# Side-chain swaps in a minibinder against DicA

The target is the transcriptional repressor DicA from Eubacterium.

Target sequence: MNRIKELRKRLGMTQEEFGQKIGVTRGSISHYESEKHGAEPIDRIIYTICAQFGVNPDWLRGGDPPIYVQSETPGLLLHQLQEEYDLSPLDLEIIKAYITLPEADRKGIRKFVKNILTK

Starting minibinder: SPMTFEDLMLELAELHPPDERRLIEASARRIVRLARSESSSEADMIIILVELLRLARAYDRLPPRAQRRFKRLLRRWRRQRRRQ

Here is the predicted structure of the unmutated complex.
């Protein structure tokens, strides 16, 4: 998958470093980056990459820009939040689940939460 | 006037010791400020989620009597919202 290789190179990481960040082997990264038929990672791996590095999942799958979600990188924000808030593993999984949702679903959730919090 | 989400969270804070109370109040105010922003971003939403998780844990730390008191306030707030 060419977009994974492009992302990794933009981040300045080796396959080993990239794999360590998302919890897979270097061999798995090499497989995902190949252009062989059937080499594409499952949705879980796609969304793990996007959560870790603040990437637009539609772009990673070959869709249109932007490469990164919004003007801020969620992965960097998540790291900053871990330092400030002492987040539990469950907290992290909930935040990652939100980040990896399609944009339409995130927009719907945001609208719902804003309605509850301001009325 | 109707009880807002911020009012409800300030009641939650009042059930906690003074040092923790200020932290809960700050969290509640930050959440509302971010939610009202016209330029709300995904970063703002992530901060809101983190702060909401923090408030949920503050509730979990309450003794049962205080939890029951807060639950009554929460039910009142929910009924009020259904009429808006």
């Amino acid at each position: 998958m060419n977009r994974i290789k492009e992302l990794r190179k933009r981040l300045g990481m080796t396959q080993e470093e990239f794999g360590q960040k998302i919890g897979v082997t270097r061999g798995s990264i090499s497989h995902y980056e190949s252009e062989k038929h059937g080499a594409e990672p499952i949705d879980r791996i796609i969304y793990t990459i996007c959560a870790q590095f603040g990437v637009n999942p539609d772009w990673l799958r070959g869709g249109d820009p932007p490469i990164y979600v919004q003007s801020e990188t969620p992965g960097l924000l998540l790291h900053q939040l871990q330092e400030e808030y002492d987040l539990s593993p469950l907290d992290l999984e909930i935040i990652k689940a939100y980040i990896t949702l399609p944009e339409a679903d995130r927009k719907g959730i945001r609208k719902f939460v804003k309605n509850i919090l301001t009325k | 006037s109707p009880m807002t989400f911020e009012d409800l969270m300030l009641e939650l804070a009042e059930l906690h010791p003074p040092d923790e109370r200020r932290l809960i109040e700050a969290s509640a105010r930050r959440i509302v400020r971010l939610a009202r922003s016209e330029s709300s971003s995904e970063a703002d939403m992530i901060i809101i989620l983190v702060e909401l998780l923090r408030l949920a844990r503050a509730y979990d730390r309450l003794p049962p009597r205080a939890q029951r008191r807060f639950k009554r306030l929460l039910r009142r707030w929910r009924r009020q919202r259904r009429r808006q």

All structures and binding effects here are computed rather than measured, so they may be mistaken.

## Step 1: M45F

The starting design is the first baseline. What does M45F, in the binder's third helix, do to it?

Prediction: The design is predicted to bind far better, and M45F joins the baseline. M45 packs against target Y98, R110 and V113; F45 keeps these and also reaches I109. The binder's F5 gains a backbone hydrogen bond to target K119. A broad, rigid ring probably fills this largely hydrophobic site better than flexible methionine.

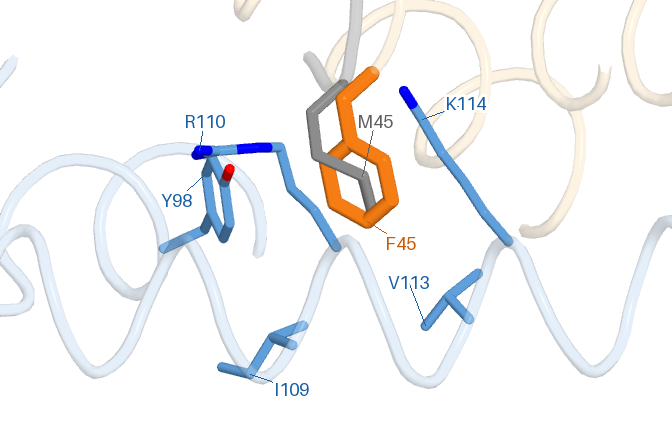
M45F beside target Y98, I109, R110, V113 and K114, with the old side chain gray, the new one orange and target residues blue. Throughout, dashed lines are the polar contacts of just the one model drawn; some don't hold up in repeat predictions, and the text doesn't count them.

## Step 2: L52F

How does L52F, farther along the same helix, compare with the baseline?

Prediction: It brings a predicted loss and is dropped. L52 grazes target V113 and L117, whereas F52 holds no lasting contact. Binder F5 also loses its bond to target K119, and binder V50 its packing on target I95. The ring may fit poorly here and disturb its neighbors.

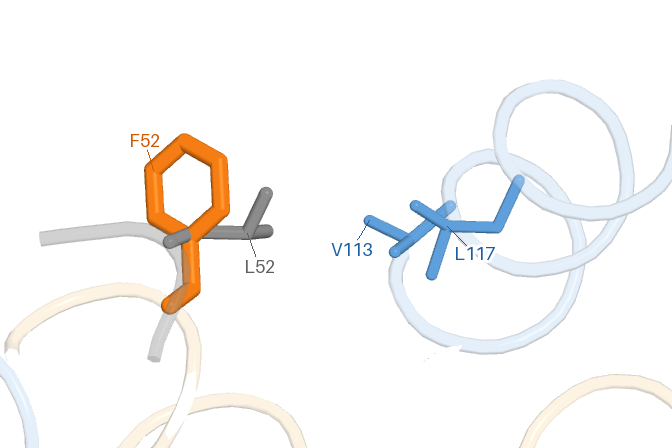
L52F with target V113 and L117.

## Step 3: S39D

What follows from S39D, which adds a negative charge to the loop before the binder's third helix?

Prediction: Predicted binding is about the same, so S39 stays. Neither side chain keeps in touch with the target, which suggests the new charge has no partner.

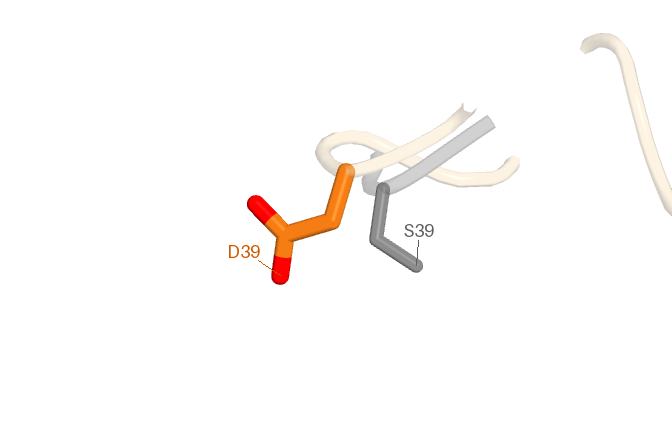
S39D, with no target residue near enough to draw.

## Step 4: A43E

How does the design fare with A43E, early in the binder's third helix?

Prediction: It is predicted to bind worse, and the swap is discarded. A43 only brushes target L77, while E43 packs against it. The closer contact may cost more than it returns, since leucine offers a carboxylate nothing to replace the water it sheds.

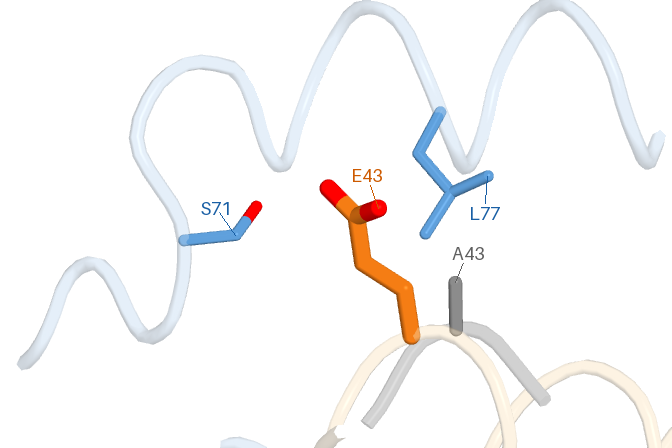
A43E with target S71 and L77.

## Step 5: L49F

What happens with L49F, in the middle of the binder's third helix?

Prediction: The result is a predicted loss, so L49 remains. Leucine packs on target Y98, but phenylalanine meets I94 and I95 instead. New hydrogen bonds link binder S37 to target K114 and binder R57 to target D86, while the F5 bond to target K119 and the V50 packing on target I95 disappear. Leucine's shape seems to seat the helix better.

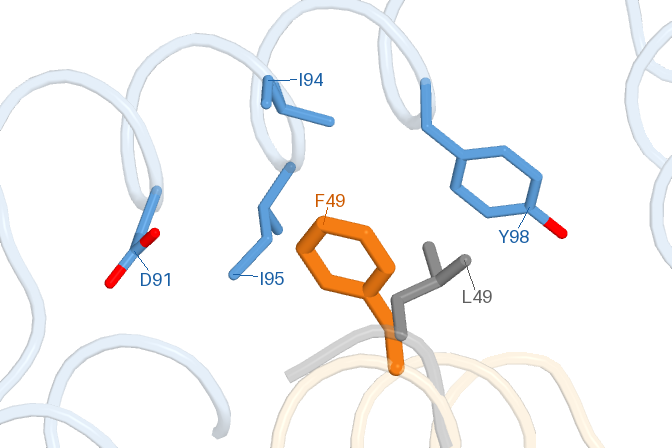
L49F with target D91, I94, I95 and Y98.

## Step 6: S40D

What is the effect of S40D, in the loop leading into the binder's third helix?

Prediction: This design is predicted to bind better and becomes the baseline. S40 hydrogen bonds to target K114, whereas D40 forms a salt bridge with target R110. K114 finds a new partner in the backbone of binder S39. An acid plausibly suits this positively charged face of the target helix.

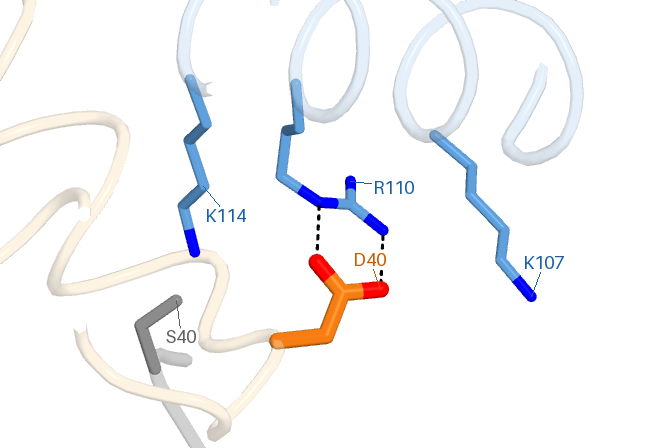
S40D with target K107, R110 and K114, the old binder overlaid on the new pose.

## Step 7: S39D

With D40 now next door, what does S39D do?

Prediction: Again there is no appreciable predicted change, and S39 stays. Serine and aspartate both hydrogen bond to target K114 through their backbone, so the side chain probably matters little.

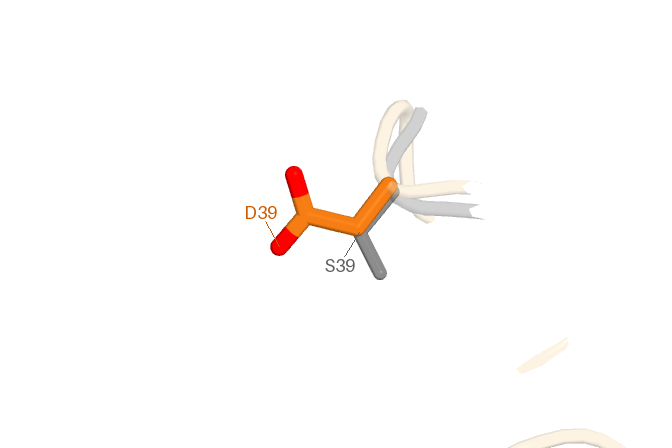
S39D, with no target residue within drawing range.

## Step 8: R36S

How does R36S, which shortens a side chain in the binder's second helix, affect the design?

Prediction: Predicted binding holds level, and the baseline keeps R36. Arginine packs on target T118, which serine barely reaches. Elsewhere, binder L53 gains packing on target I95, and binder E42 loses packing on target Y98. Either these shifts offset each other or the T118 contact is worth little.

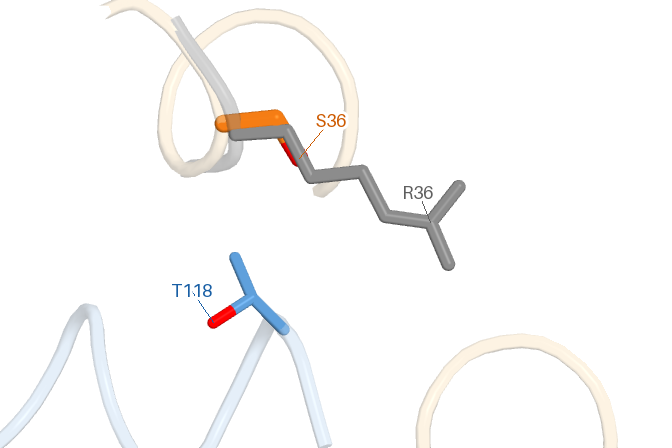
R36S with target T118.

## Step 9: A43Y

What comes of A43Y, which puts an aromatic ring near the start of the binder's third helix?

Prediction: It is predicted to bind about as well as the baseline and is not adopted. A43 skims target Q70, S71, E72 and L77. Y43 packs on L77 and L81 and hydrogen bonds to E84, while binder I46 and L53 gain contact with target I95 and I94, respectively. The contacts do not explain the lack of gain. Still, the room for tyrosine suggests that charge, more than size, hurt A43E.

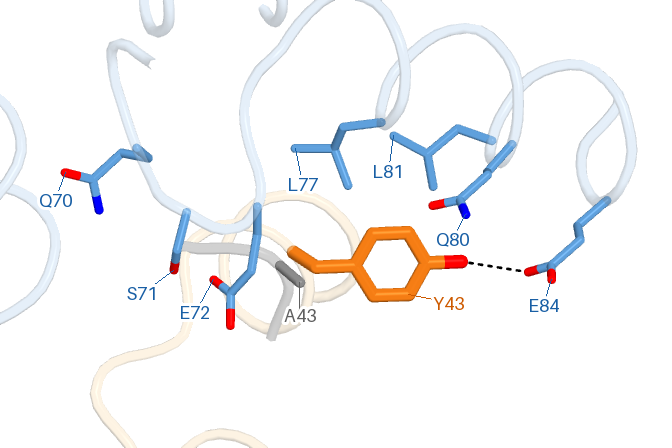
A43Y with target Q70, S71, E72, L77, Q80, L81 and E84.

## Step 10: D40W

How does the binder's loop respond to D40W?

Prediction: A loss is predicted, and D40 is retained. W40 packs on target R110 and K114, but the salt bridge to R110 is gone. The backbone bond to K114 passes from binder S39 to S37, and binder E42 comes close to the like-charged target E103. Packing against these basic residues appears a poor substitute for pairing with their charge.

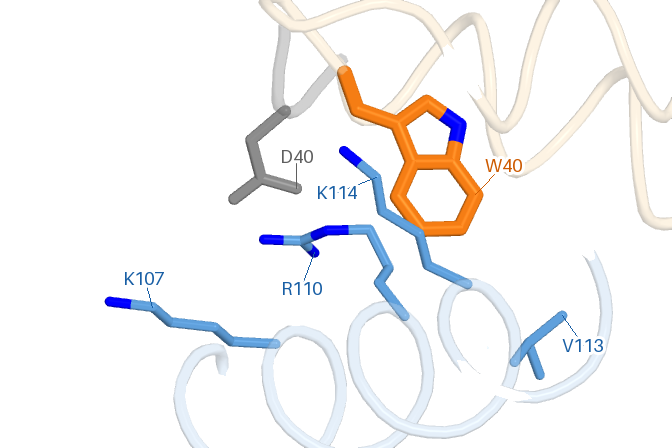
D40W with target K107, R110, V113 and K114.

## Step 11: R54W

What does R54W, late in the binder's third helix, change?

Prediction: It gives a predicted gain and enters the baseline. Both side chains pack on target Y85, but with tryptophan present, binder V50 also packs on target L81 and binder L53 on target I95. The broad indole probably makes a better partner for the tyrosine ring and may settle the helix against the nearby hydrophobic residues.

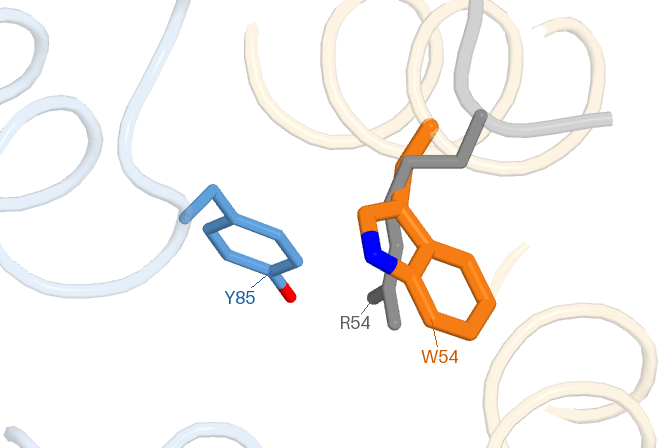
R54W with target Y85.

## Step 12: A35Y

What is the outcome of A35Y, in the binder's second helix?

Prediction: The design is predicted to bind far worse, so A35 stays. Alanine packs on target K114 and L117. Y35 packs on L117 and T118, hydrogen bonds to the L117 backbone, and uses its own backbone to bond to K114. However, binder L52 loses its packing on L117. Despite the new bonds, tyrosine is probably too bulky where the helices approach closely.

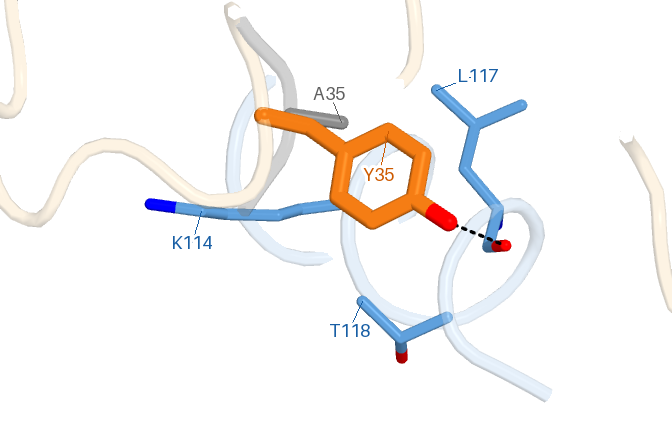
A35Y with target K114, L117 and T118, the old binder overlaid on the new pose.

## Step 13: L23A

What happens when L23A trims a side chain earlier in the binder's second helix?

Prediction: The swap is predicted to be roughly neutral and is left out. Neither leucine nor alanine has a persistent target contact, consistent with a position outside the interface.

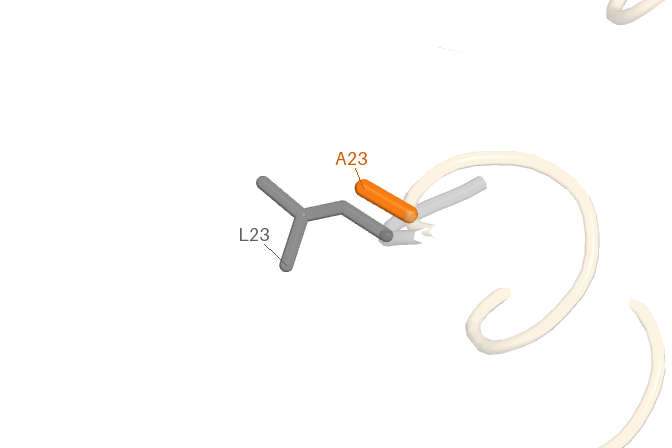
L23A, with no target residue close enough to show.

## Step 14: L49A

How does the binder's third helix fare with L49A?

Prediction: The variant is predicted to bind worse, and L49 is kept. Its packing on target Y98 vanishes, leaving A49 only a faint touch on I95. The larger phenylalanine also gave up Y98 and lost ground, so leucine's fit against that ring seems to be what counts.

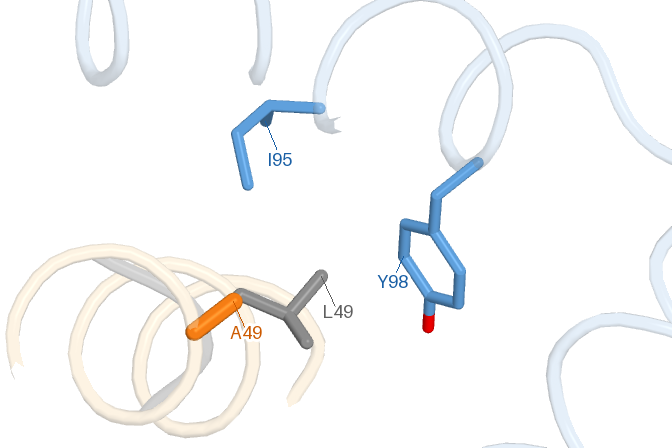
L49A with target I95 and Y98.

## Step 15: D40E

What does D40E, lengthening the acid in the binder's loop, do?

Prediction: Little changes in predicted binding, and D40 remains. Glutamate makes the same salt bridge with target R110, suggesting that charge matters more here than exact reach.

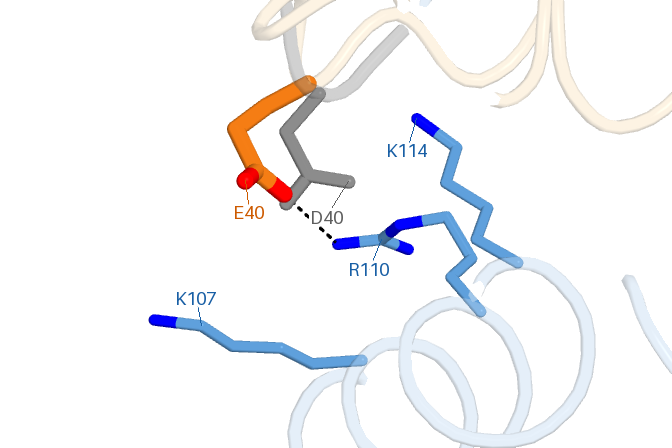
D40E with target K107, R110 and K114.

## Step 16: F45V

What results from F45V, which puts a small branched side chain in the binder's third helix?

Prediction: The predicted loss is large, and F45 stays. Phenylalanine packs against target Y98, I109, R110 and V113. With valine, the complex cannot be modelled reliably, so its contacts are unknown. Valine is probably too short to fill a site that methionine reaches and phenylalanine fills better.

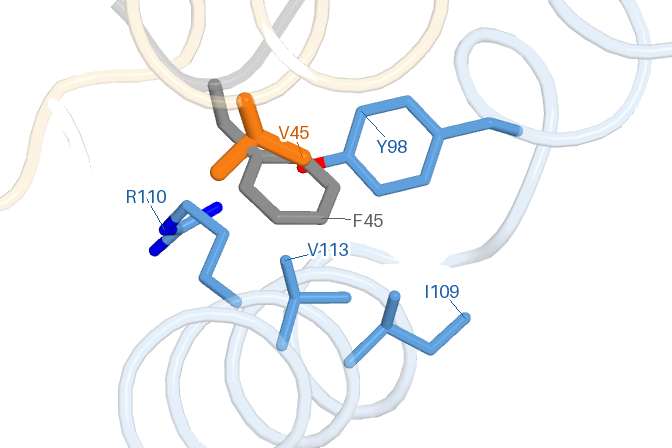
F45V with target Y98, I109, R110 and V113.

## Step 17: S41G

How does S41G, just before the binder's third helix, compare?

Prediction: It is predicted to bind worse and is set aside. S41 lightly touches target E72 and R110, and G41 only R110. So small a contact change explains little. Serine may cap the helix, or glycine may loosen the loop between the acidic binder residues D40 and E42.

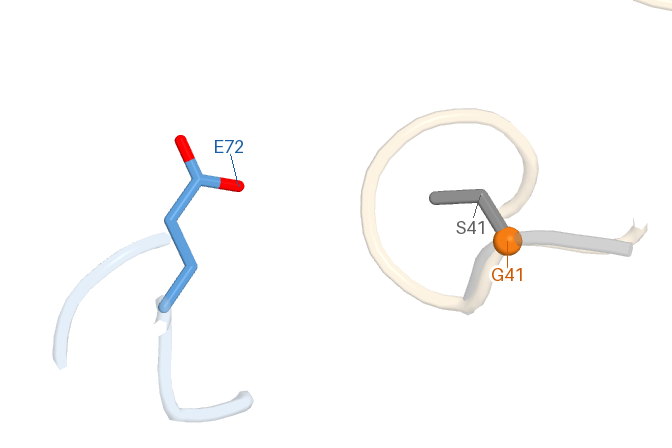
S41G with target E72.

## Step 18: D40S

What happens when D40S restores the original serine to the binder's loop?

Prediction: The reversal is a predicted loss, so D40 stays. The salt bridge with target R110 gives way to a hydrogen bond with target K114. This mirrors step 6 and supports the inference that the position benefits from a negative charge.

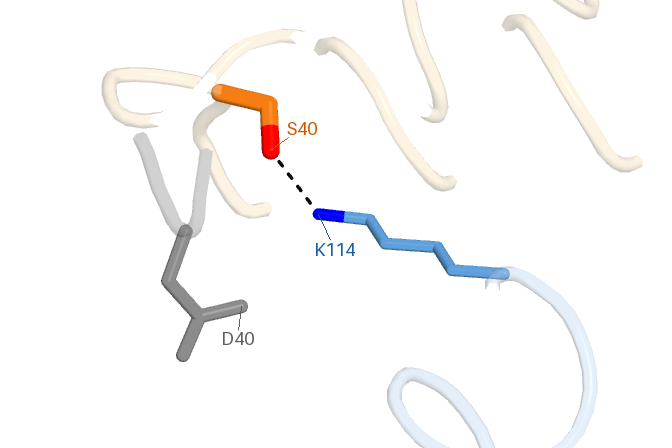
D40S with target K114, the old binder overlaid on the new pose.

## The best design

The overall best is the baseline from step 11, carrying S40D, M45F and R54W. It is predicted to bind far better than the starting design, with a confidently modelled interface.

Final sequence: SPMTFEDLMLELAELHPPDERRLIEASARRIVRLARSESDSEADFIIILVELLWLARAYDRLPPRAQRRFKRLLRRWRRQRRRQ

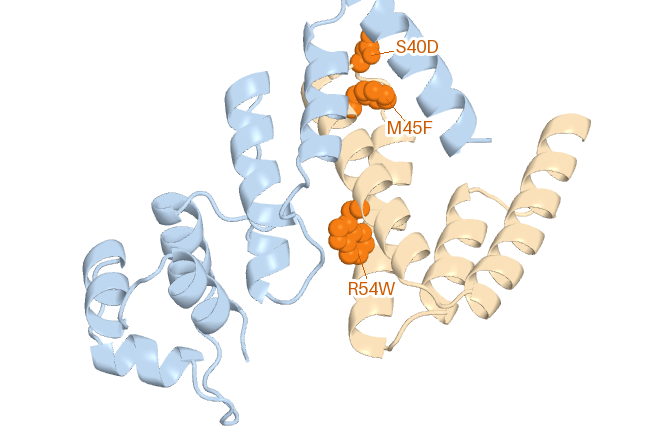
The whole final complex, with the target pale blue, the binder pale orange and side chains that differ from the start as orange spheres.

## What DicA wants from a binder

The predictions favor a binder helix that lays well-fitted hydrophobic side chains against the target's C-terminal helices. Binder position 45 does best with a large aromatic residue, phenylalanine, against target Y98, I109, R110 and V113. Position 49 favors leucine against Y98, and position 54 prefers tryptophan to arginine against Y85. Binder A35 and L52, beside target L117, do better than the aromatic replacements tried.

Around this core, the predictions favor an acid at binder position 40, either aspartate or glutamate, to pair with target R110, and serine over glycine at 41. The model also shows salt bridges from binder E42 to target R106 and R110 and from binder R57 to target D91. Binder I46, V50 and L53 extend the hydrophobic core, while binder F5, I31, W77 and R81 cover target I116 and L117. None of these supporting residues is swapped, so their individual worth is untested.

The largest predicted losses come from tyrosine at binder position 35 and valine at 45. The predictions also argue against glutamate at 43, phenylalanine or alanine at 49, phenylalanine at 52, and losing the charge at 40. The swaps tried at 23, 36 and 39, and tyrosine at 43, make little difference. Added contacts alone do not ensure a predicted gain: size, shape and charge need to suit the site.